# Shaping a minibinder against FliT

The target is the flagellar protein FliT from a Clostridiaceae bacterium.

Target sequence: MDIDTITKKVEELFALTKKISDSLDEEETDIDGIETLVANRQAIIDEFVVHNVKFDTSLQEELKKIYEMDKENERKIKLILELYAKSVRNAANAKKQISYYPKATNQEGLFIDEKS

Starting binder: MSREEIIAEKREEFERRREELIRELEDSDDDDEETIIRLEILVPDLAFQFYIILYLIFLGDPSQ

Backbone model:
């Protein structure tokens, strides 16, 4: 790969990484969008590996900025995962209590189609 | 161990973990479980990309 192409790909990688960061800060996580951004990042990284790309000092500095955003993005995703899994667990516990106390038809109590 | 062999081994490690999670995703009938598994897949995907970026910066070919 020539230097102009490498520079453009590093800039694109930065932009994709920033879009992931911005998406993770939103109230609702766009998982489909993040999956696409991650796939697009992987394609760029694979090009660098396959072509044995070498980075000058300026490009290494840019890659370090991407690395720092990635650390933050990984932390954000793990936090979102932890909070979402907790929310699902709390909802499952509430459903179990409702099924136990509300009028259960066949231990499934809250199903609308209970006329089985 | 060559640069290419190191990267290939790391890729296989992450791909094996990814395949296990994809099998769990395919077996899931619950939307909340699917969301959790999709988030769990993103973690190793980012971790692999993170590892390769570090490798490209520091361990591959330092800039002259």
């Amino acid at each position: 790969m020539d230097i102009d192409t490498i520079t453009k790909k590093v800039e694109e990688l930065f932009a994709l990484t920033k879009k992931i960061s911005d998406s993770l800060d939103e109230e609702e996580t766009d998982i489909d969008g993040i999956e696409t951004l991650v796939a697009n990042r992987q394609a760029i990284i694979d090009e660098f590996v396959v072509h044995n790309v070498k980075f000058d000092t300026s490009l290494q500095e840019e890659l370090k900025k991407i690395y720092e955003m990635d650390k933050e993005n990984e932390r954000k995703i793990k936090l979102i995962l932890e909070l979402y899994a907790k929310s699902v667990r709390n909802a499952a516990n509430a459903k179990k209590q409702i099924s136990y106390y509300p009028k259960a038809t066949n231990q499934e109590g809250l199903f609308i189609d209970e006329k089985s | 161990m060559s640069r290419e062999e190191i990267i290939a081994e790391k890729r296989e490690e992450f791909e094996r973990r990814r395949e296990e999670l994809i099998r769990e995703l395919e077996d899931s009938d619950d939307d909340d479980e699917e969301t959790i598994i999709r988030l769990e897949i993103l973690v190793p995907d980012l971790a692999f990309q993170f590892y390769i970026i570090l490798y490209l910066i520091f361990l591959g070919d330092p800039s002259q």

All structures and outcomes here are model predictions, and none is an experimental measurement.

## Along the binder's second helix

Binder residue Phe50 lies against the target's Tyr67, Asp70 and Lys71, while Ile53 meets target Ile45 and Leu54 meets target Tyr67. What does F50L/I53L/L54Y do? It ranks better than the start and becomes the reference, the design that later edits build on. All three positions keep their partners, and Leu50 adds target Glu74. The helix may fit more closely, though no single edit can be credited.

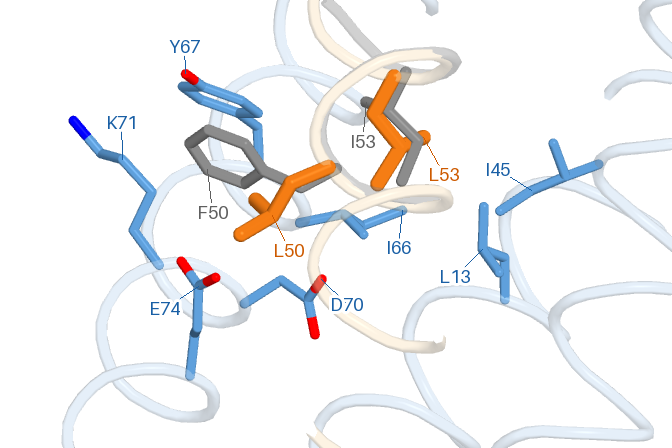
I53L and F50L near target Ile45, Tyr67 and Glu74, with old side chains gray, new ones orange and target residues blue. Here and below, any dashes link polar atoms that lie close in one sampled model; the text follows the consensus of the predictions, so the two can differ.

How about V43E/L46Y/I57V, where the old side chains touch target Lys78, Ile77 and the Leu63/Lys64/Tyr67 patch, respectively? This mutant ranks worse. Tyr46 hydrogen-bonds to target Asp70 and Asn73, but Glu43 sits near the like-charged target Glu74, and Val57 loses Tyr67. Repulsion and lost packing may outweigh the new bonds.

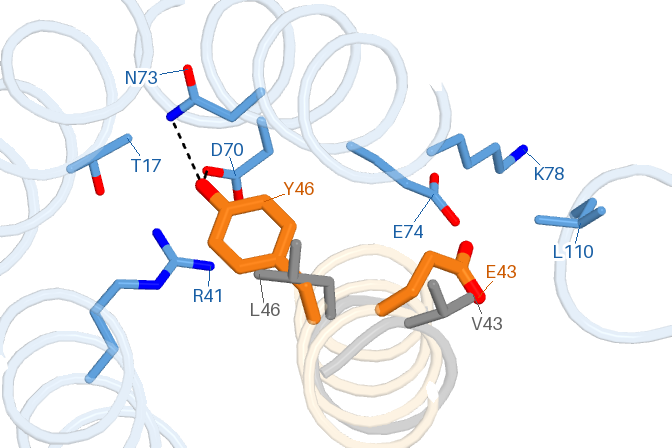
L46Y and V43E with target Asp70, Asn73, Glu74 and Lys78.

The binder's Arg38 rests on target Ile31 and forms salt bridges with target Asp32 and Glu35. What happens with R38I? It ranks far worse. Isoleucine only grazes Ile31 and Glu35 and cannot pair with a carboxylate, so this acidic patch probably needs a long, positive partner.

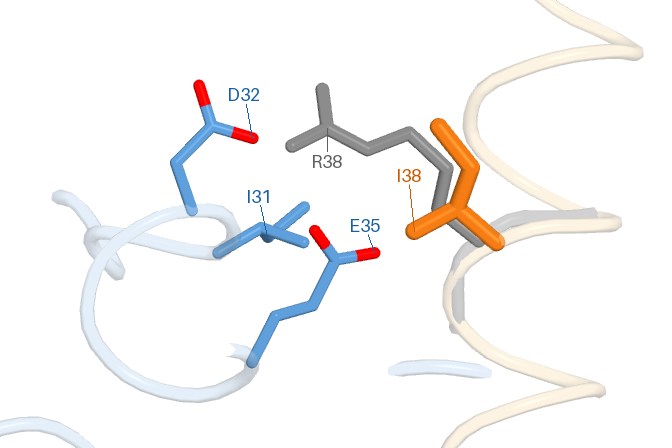
R38I beside target Ile31, Asp32 and Glu35.

Binder Glu4 has no steady partner, Leu46 touches target Ile77, and Tyr54 touches target Tyr67. Does E4R/L46I/Y54M change the ranking? Hardly, so the reference stays. Arg4 hydrogen-bonds to the backbone of target Val50, Ile46 meets target Val38, Glu74 and Ile77, and Met54 keeps Tyr67. Extra contacts need not bring an advantage.

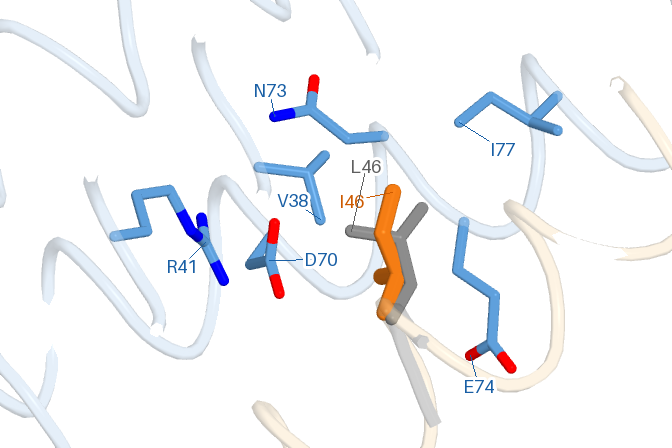
L46I among target Val38, Glu74 and Ile77.

What of V43I/Y54M/F58Y, at positions facing target Lys78, Tyr67 and Lys64? The mutant ranks about level with the reference. Those contacts persist, and Ile43 adds target Ile77 while binder Leu53 loses target Ile45. These conservative swaps seem to be tolerated.

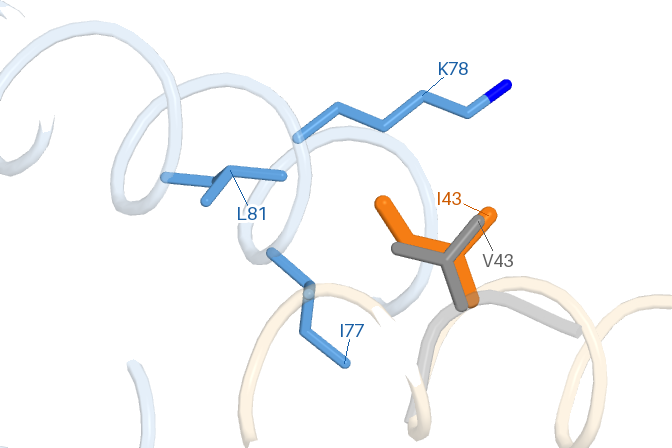
V43I near target Ile77, Lys78 and Leu81.

The binder's Glu40 lies against target Leu81. How does E40T fare? The edit is computed to be unfavorable. Threonine scarcely reaches Leu81, suggesting that glutamate's length supplies useful packing. Threonine's branching near the backbone also suits helices less well.

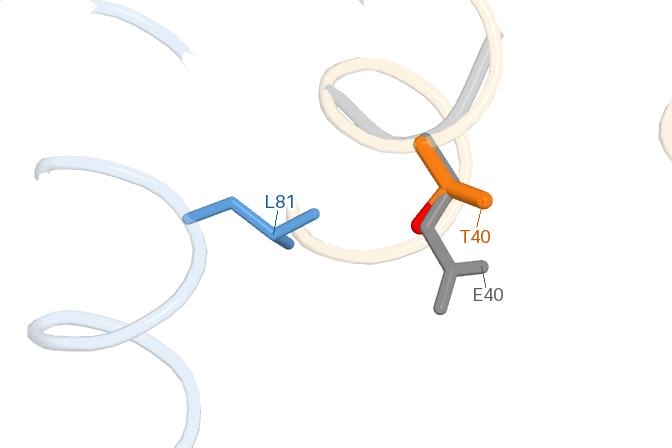
E40T beside target Leu81.

Binder Arg3 hydrogen-bonds to target Asn52, and Leu42 sits among target Ile34, Glu35, Val38 and Ile77. Val43 and Phe58 touch target Lys78 and Lys64. Where does R3H/L42Y/V43Y/F58E land? It ranks far worse. Tyr42 and Tyr43 hydrogen-bond to target Glu35 and Glu74, but Tyr42 gives up Ile34, Val38 and Ile77, and His3 and Glu58 have no steady partners. The lost hydrophobic packing is one plausible cause.

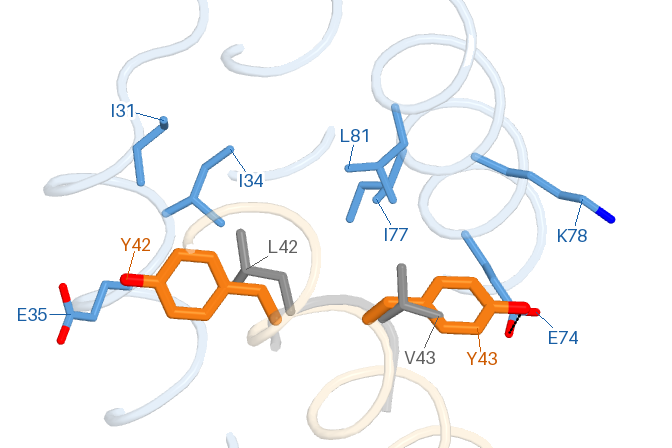
L42Y and V43Y with target Ile34, Glu35, Glu74 and Ile77.

Binder Ile36 covers target Tyr84, Ala85 and Val88, while Arg3, Leu53 and Phe58 meet target Asn52, Ile45 and Lys64. Is R3F/I36F/L53I/F58Y favorable? No, it ranks worse. Ile53 adds target Tyr67 and Tyr58 keeps Lys64, but Phe3 loses the hydrogen bond and Phe36 trades Val88 for target Leu81. Binder Leu39 also leaves target Ile80, so the ring at 36 may unsettle its neighbors.

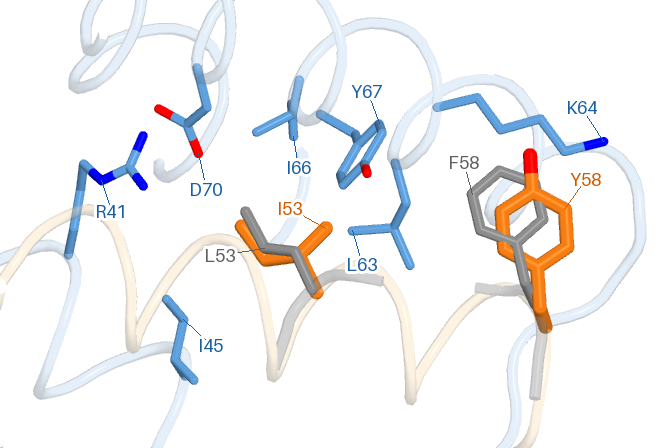
L53I and F58Y near target Ile45, Lys64 and Tyr67.

What follows from E40H/I52F/Y54F/F58N, whose original residues touch target Leu81, Ile45, Tyr67 and Lys64 in turn? The mutant ranks far worse. The first three contacts survive and Phe52 adds target Val49, while Asn58 loses its partner and binder Leu53 loses Ile45. Crowding by Phe52 is possible, but the contacts do not clearly explain so large a drop.

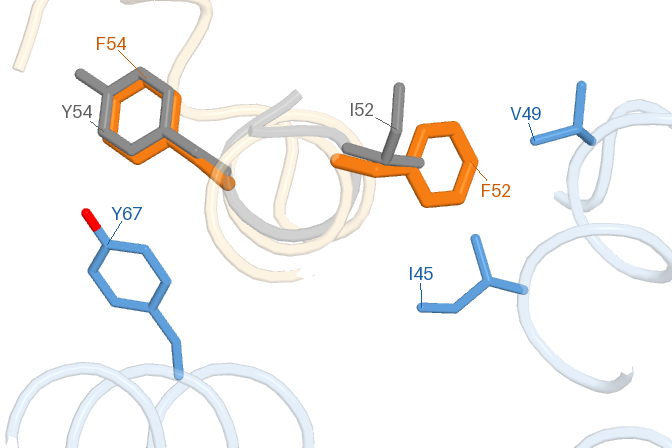
I52F and Y54F with target Ile45, Val49 and Tyr67.

## The second helix toward its C-terminus

Binder Phe58 leans on target Lys64. What does F58V do alone? It leaves the ranking essentially unchanged. Valine makes no steady contact, so this one appears dispensable, and its loss probably does not explain the drops in the mutants carrying F58E or F58N.

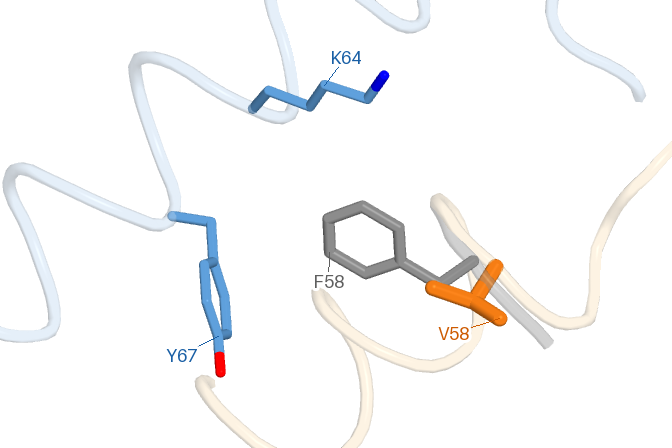
F58V near target Lys64 and Tyr67.

The binder's Ile52 touches target Ile45. Can an edit as small as I52L matter? Yes, it ranks better and gives the new reference. Leu52 keeps Ile45, and binder Leu56 gains target Val49. Moving the side chain's branch outward may let both residues settle onto this hydrophobic surface.

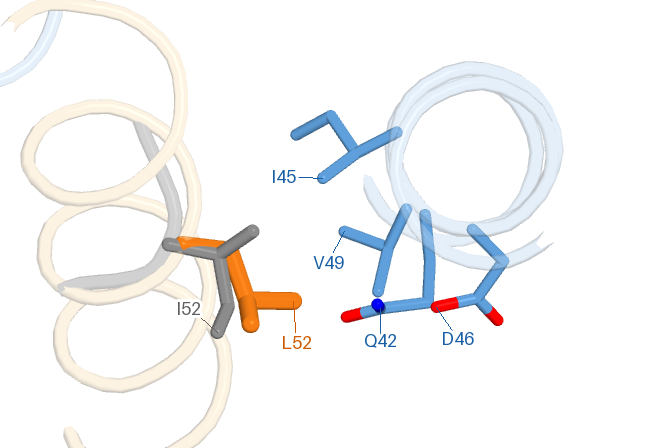
I52L with target Ile45 and Val49.

Binder Thr35 touches target Tyr84, Leu53 touches target Ile45 and Tyr67, Tyr54 shares Tyr67, and Leu56 covers target Phe48, Val49 and Phe55. How does T35N/L53M/Y54L/L56Y compare? It is computed to be unfavorable. Asn35 hydrogen-bonds to Tyr84 and Leu54 keeps Tyr67, but Met53 leaves Ile45, and Tyr56 exchanges packing on Phe48 for a hydrogen bond to its backbone. The new bonds may not repay the lost packing.

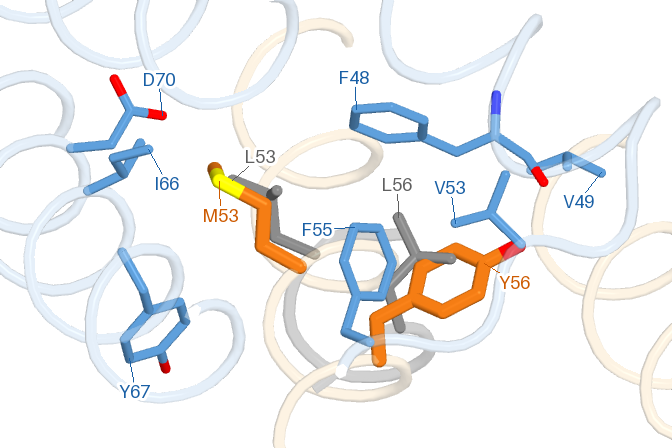
L53M and L56Y near target Phe48, Val49, Phe55 and Tyr67.

And E40Q/L53M/G60A? Binder Glu40 meets target Leu81, Leu53 meets target Ile45 and Tyr67, and the backbone of Gly60 hydrogen-bonds to target Lys54. This mutant ranks about the same. Met53 adds target Leu13, Leu63 and Ile66, Ala60 only brushes Lys54, and Gln40 keeps Leu81, hinting that reach matters more than charge at 40.

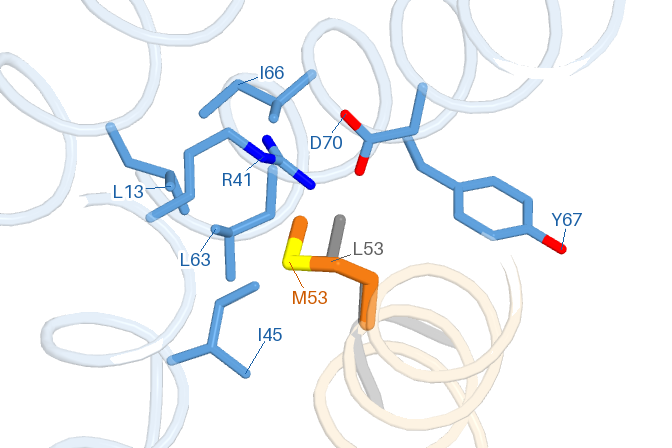
L53M among target Leu13, Ile45, Leu63, Ile66 and Tyr67.

What if only binder Gly60, with its backbone bond to target Lys54, is changed, by G60K? The edit is computed to be neutral. Lys60 hydrogen-bonds to the backbone of target Val53 instead, apparently an even exchange.

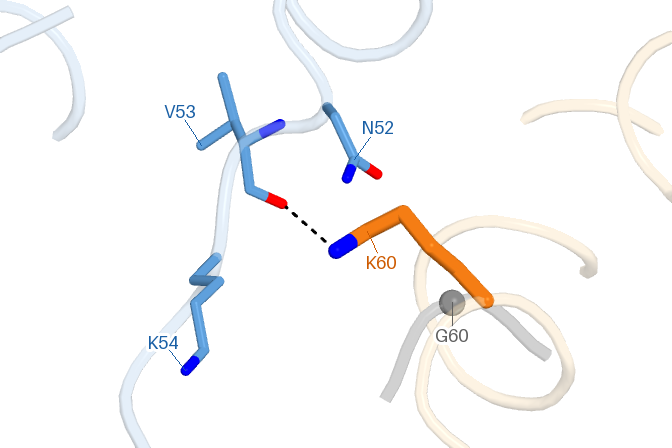
G60K beside target Asn52, Val53 and Lys54.

## The middle of the second helix

Binder Gln49 hydrogen-bonds to the target's Arg41, Gln42 and Val38 backbone, and touches target Ile45. Leu53, Leu56 and Ile57 together cover target Ile45, Phe48, Val49, Phe55, Leu63, Lys64 and Tyr67. What comes of Q49N/L53Y/L56F/I57Y? It ranks far worse. Asn49 keeps only Ile45, Phe56 loses Phe48, and Tyr57 loses Leu63 and Tyr67, although Tyr53 gains partners. Three new rings may crowd this stretch, while the shorter amide leaves lost bonds uncompensated.

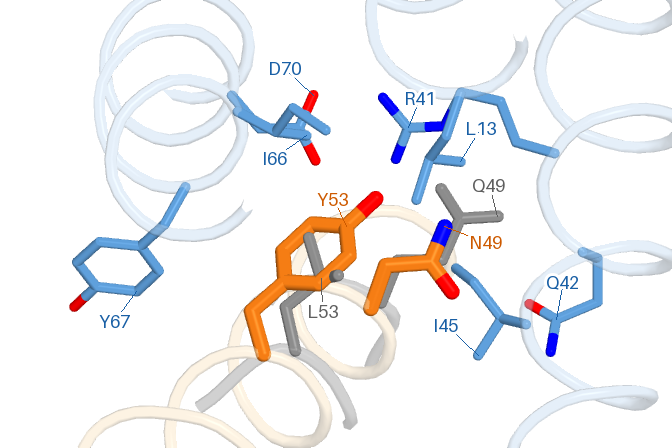
L53Y and Q49N with target Arg41, Gln42, Ile45 and Tyr67.

Now what of V43I/D45E/L46T/Q49F? Besides Gln49 and its hydrogen bonds, this replaces binder Val43 on target Lys78, Asp45 grazing target Val38, and Leu46 on target Glu74 and Ile77. The mutant ranks better and takes over as the reference. Phe49 forgoes the bonds and nestles among target Leu13, Arg41, Ile45, Ile66 and Asp70. Glu45 now rests on Val38, Ile43 keeps Lys78, Thr46 keeps Glu74, and binder Leu53 adds Ile66 and target Leu63. Filling a partly hydrophobic pocket is a likely reason, though Q49F is never tested alone.

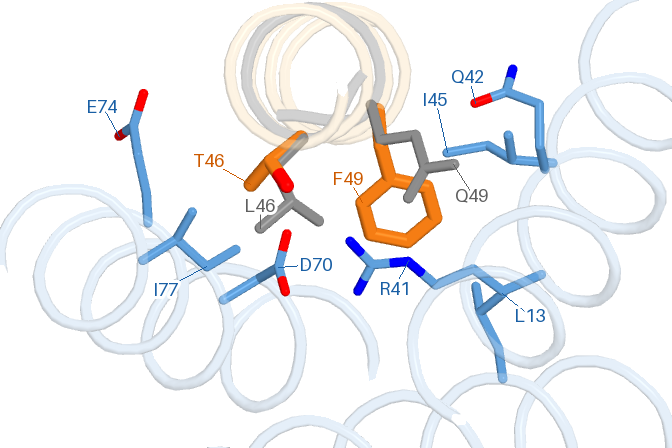
Q49F and L46T with target Leu13, Arg41, Ile45, Asp70 and Glu74.

## The first helix and position 53

Binder Glu4 still has no steady partner. Does reversing its charge with E4R count for anything? The ranking barely moves. Arg4 finds no lasting contact this time, so the position seems peripheral.

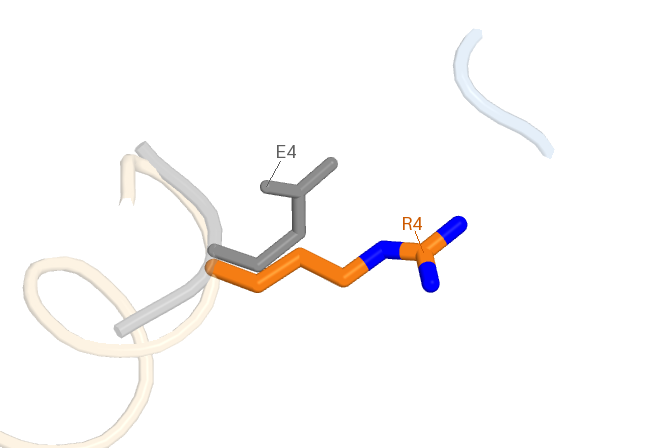
E4R, with no target residue close enough to be drawn.

The binder's Ile7 touches target Val49. What is the effect of I7V? It ranks about the same. The shorter valine only skims Val49, so this contact probably contributes little.

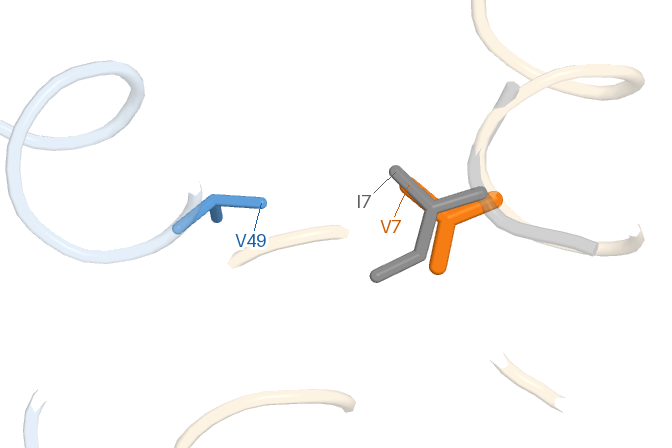
I7V beside target Val49.

Binder Leu53 now sits among target Ile45, Leu63, Ile66 and Tyr67. How does L53M do by itself? It is computed to be neutral, and leucine stays. Methionine keeps the same partners, and binder Ile57 regains Tyr67. Either flexible hydrophobic side chain appears to fit.

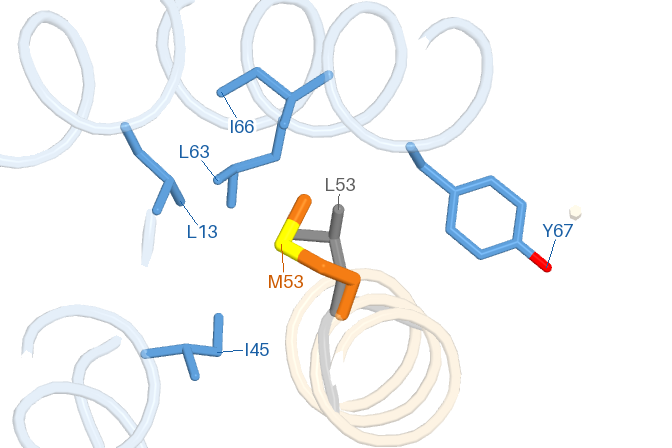
L53M with target Ile45, Leu63, Ile66 and Tyr67.

## The whole interface

The best design carries V43I/D45E/L46T/Q49F/F50L/I52L/I53L/L54Y. It ranks far better than the start, and its interface is predicted with confidence.

Final binder: MSREEIIAEKREEFERRREELIRELEDSDDDDEETIIRLEILIPETAFFLYLLYYLIFLGDPSQ

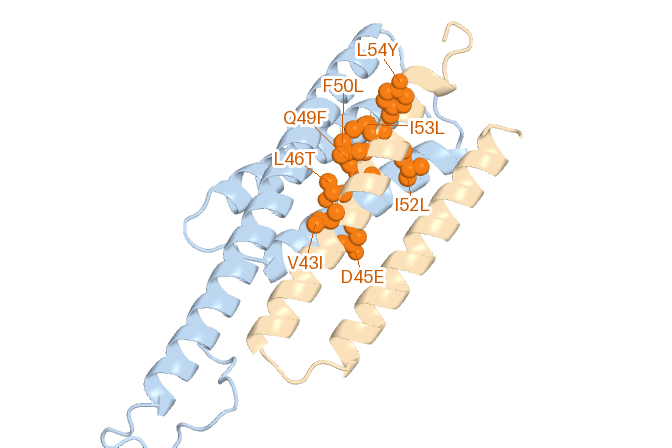
The final complex, with the target pale blue, the binder pale orange and side chains that differ from the start as orange spheres.

What does this target want? The predictions favor a helix with a well-fitted hydrophobic face. Binder Phe49 fills the site by target Leu13, Ile45 and Ile66, and leucines at 50, 52, 53 and 56, with Ile57, cover the surface from target Ile45 and Phe55 to Leu63 and Tyr67. Methionine also serves at 53. Binder Ile36, Leu39 and Leu42 extend the packing to target Ile34, Ile77, Leu81 and Tyr84. The clearest evidence from single edits supports leucine at 52, arginine at 38 for target Asp32 and Glu35, and a residue such as glutamate at 40 that reaches target Leu81. Binder positions 4, 7, 58 and 60 tolerate the single edits tried.

The predictions argue against removing the charge at 38 or putting threonine at 40. With less certainty, since these edits come in groups, they also disfavor an acid at 43 near target Glu74 and aromatic rings at 36, 42, 43, 46, 52, 53, 56 or 57, even where a ring brings a new hydrogen bond.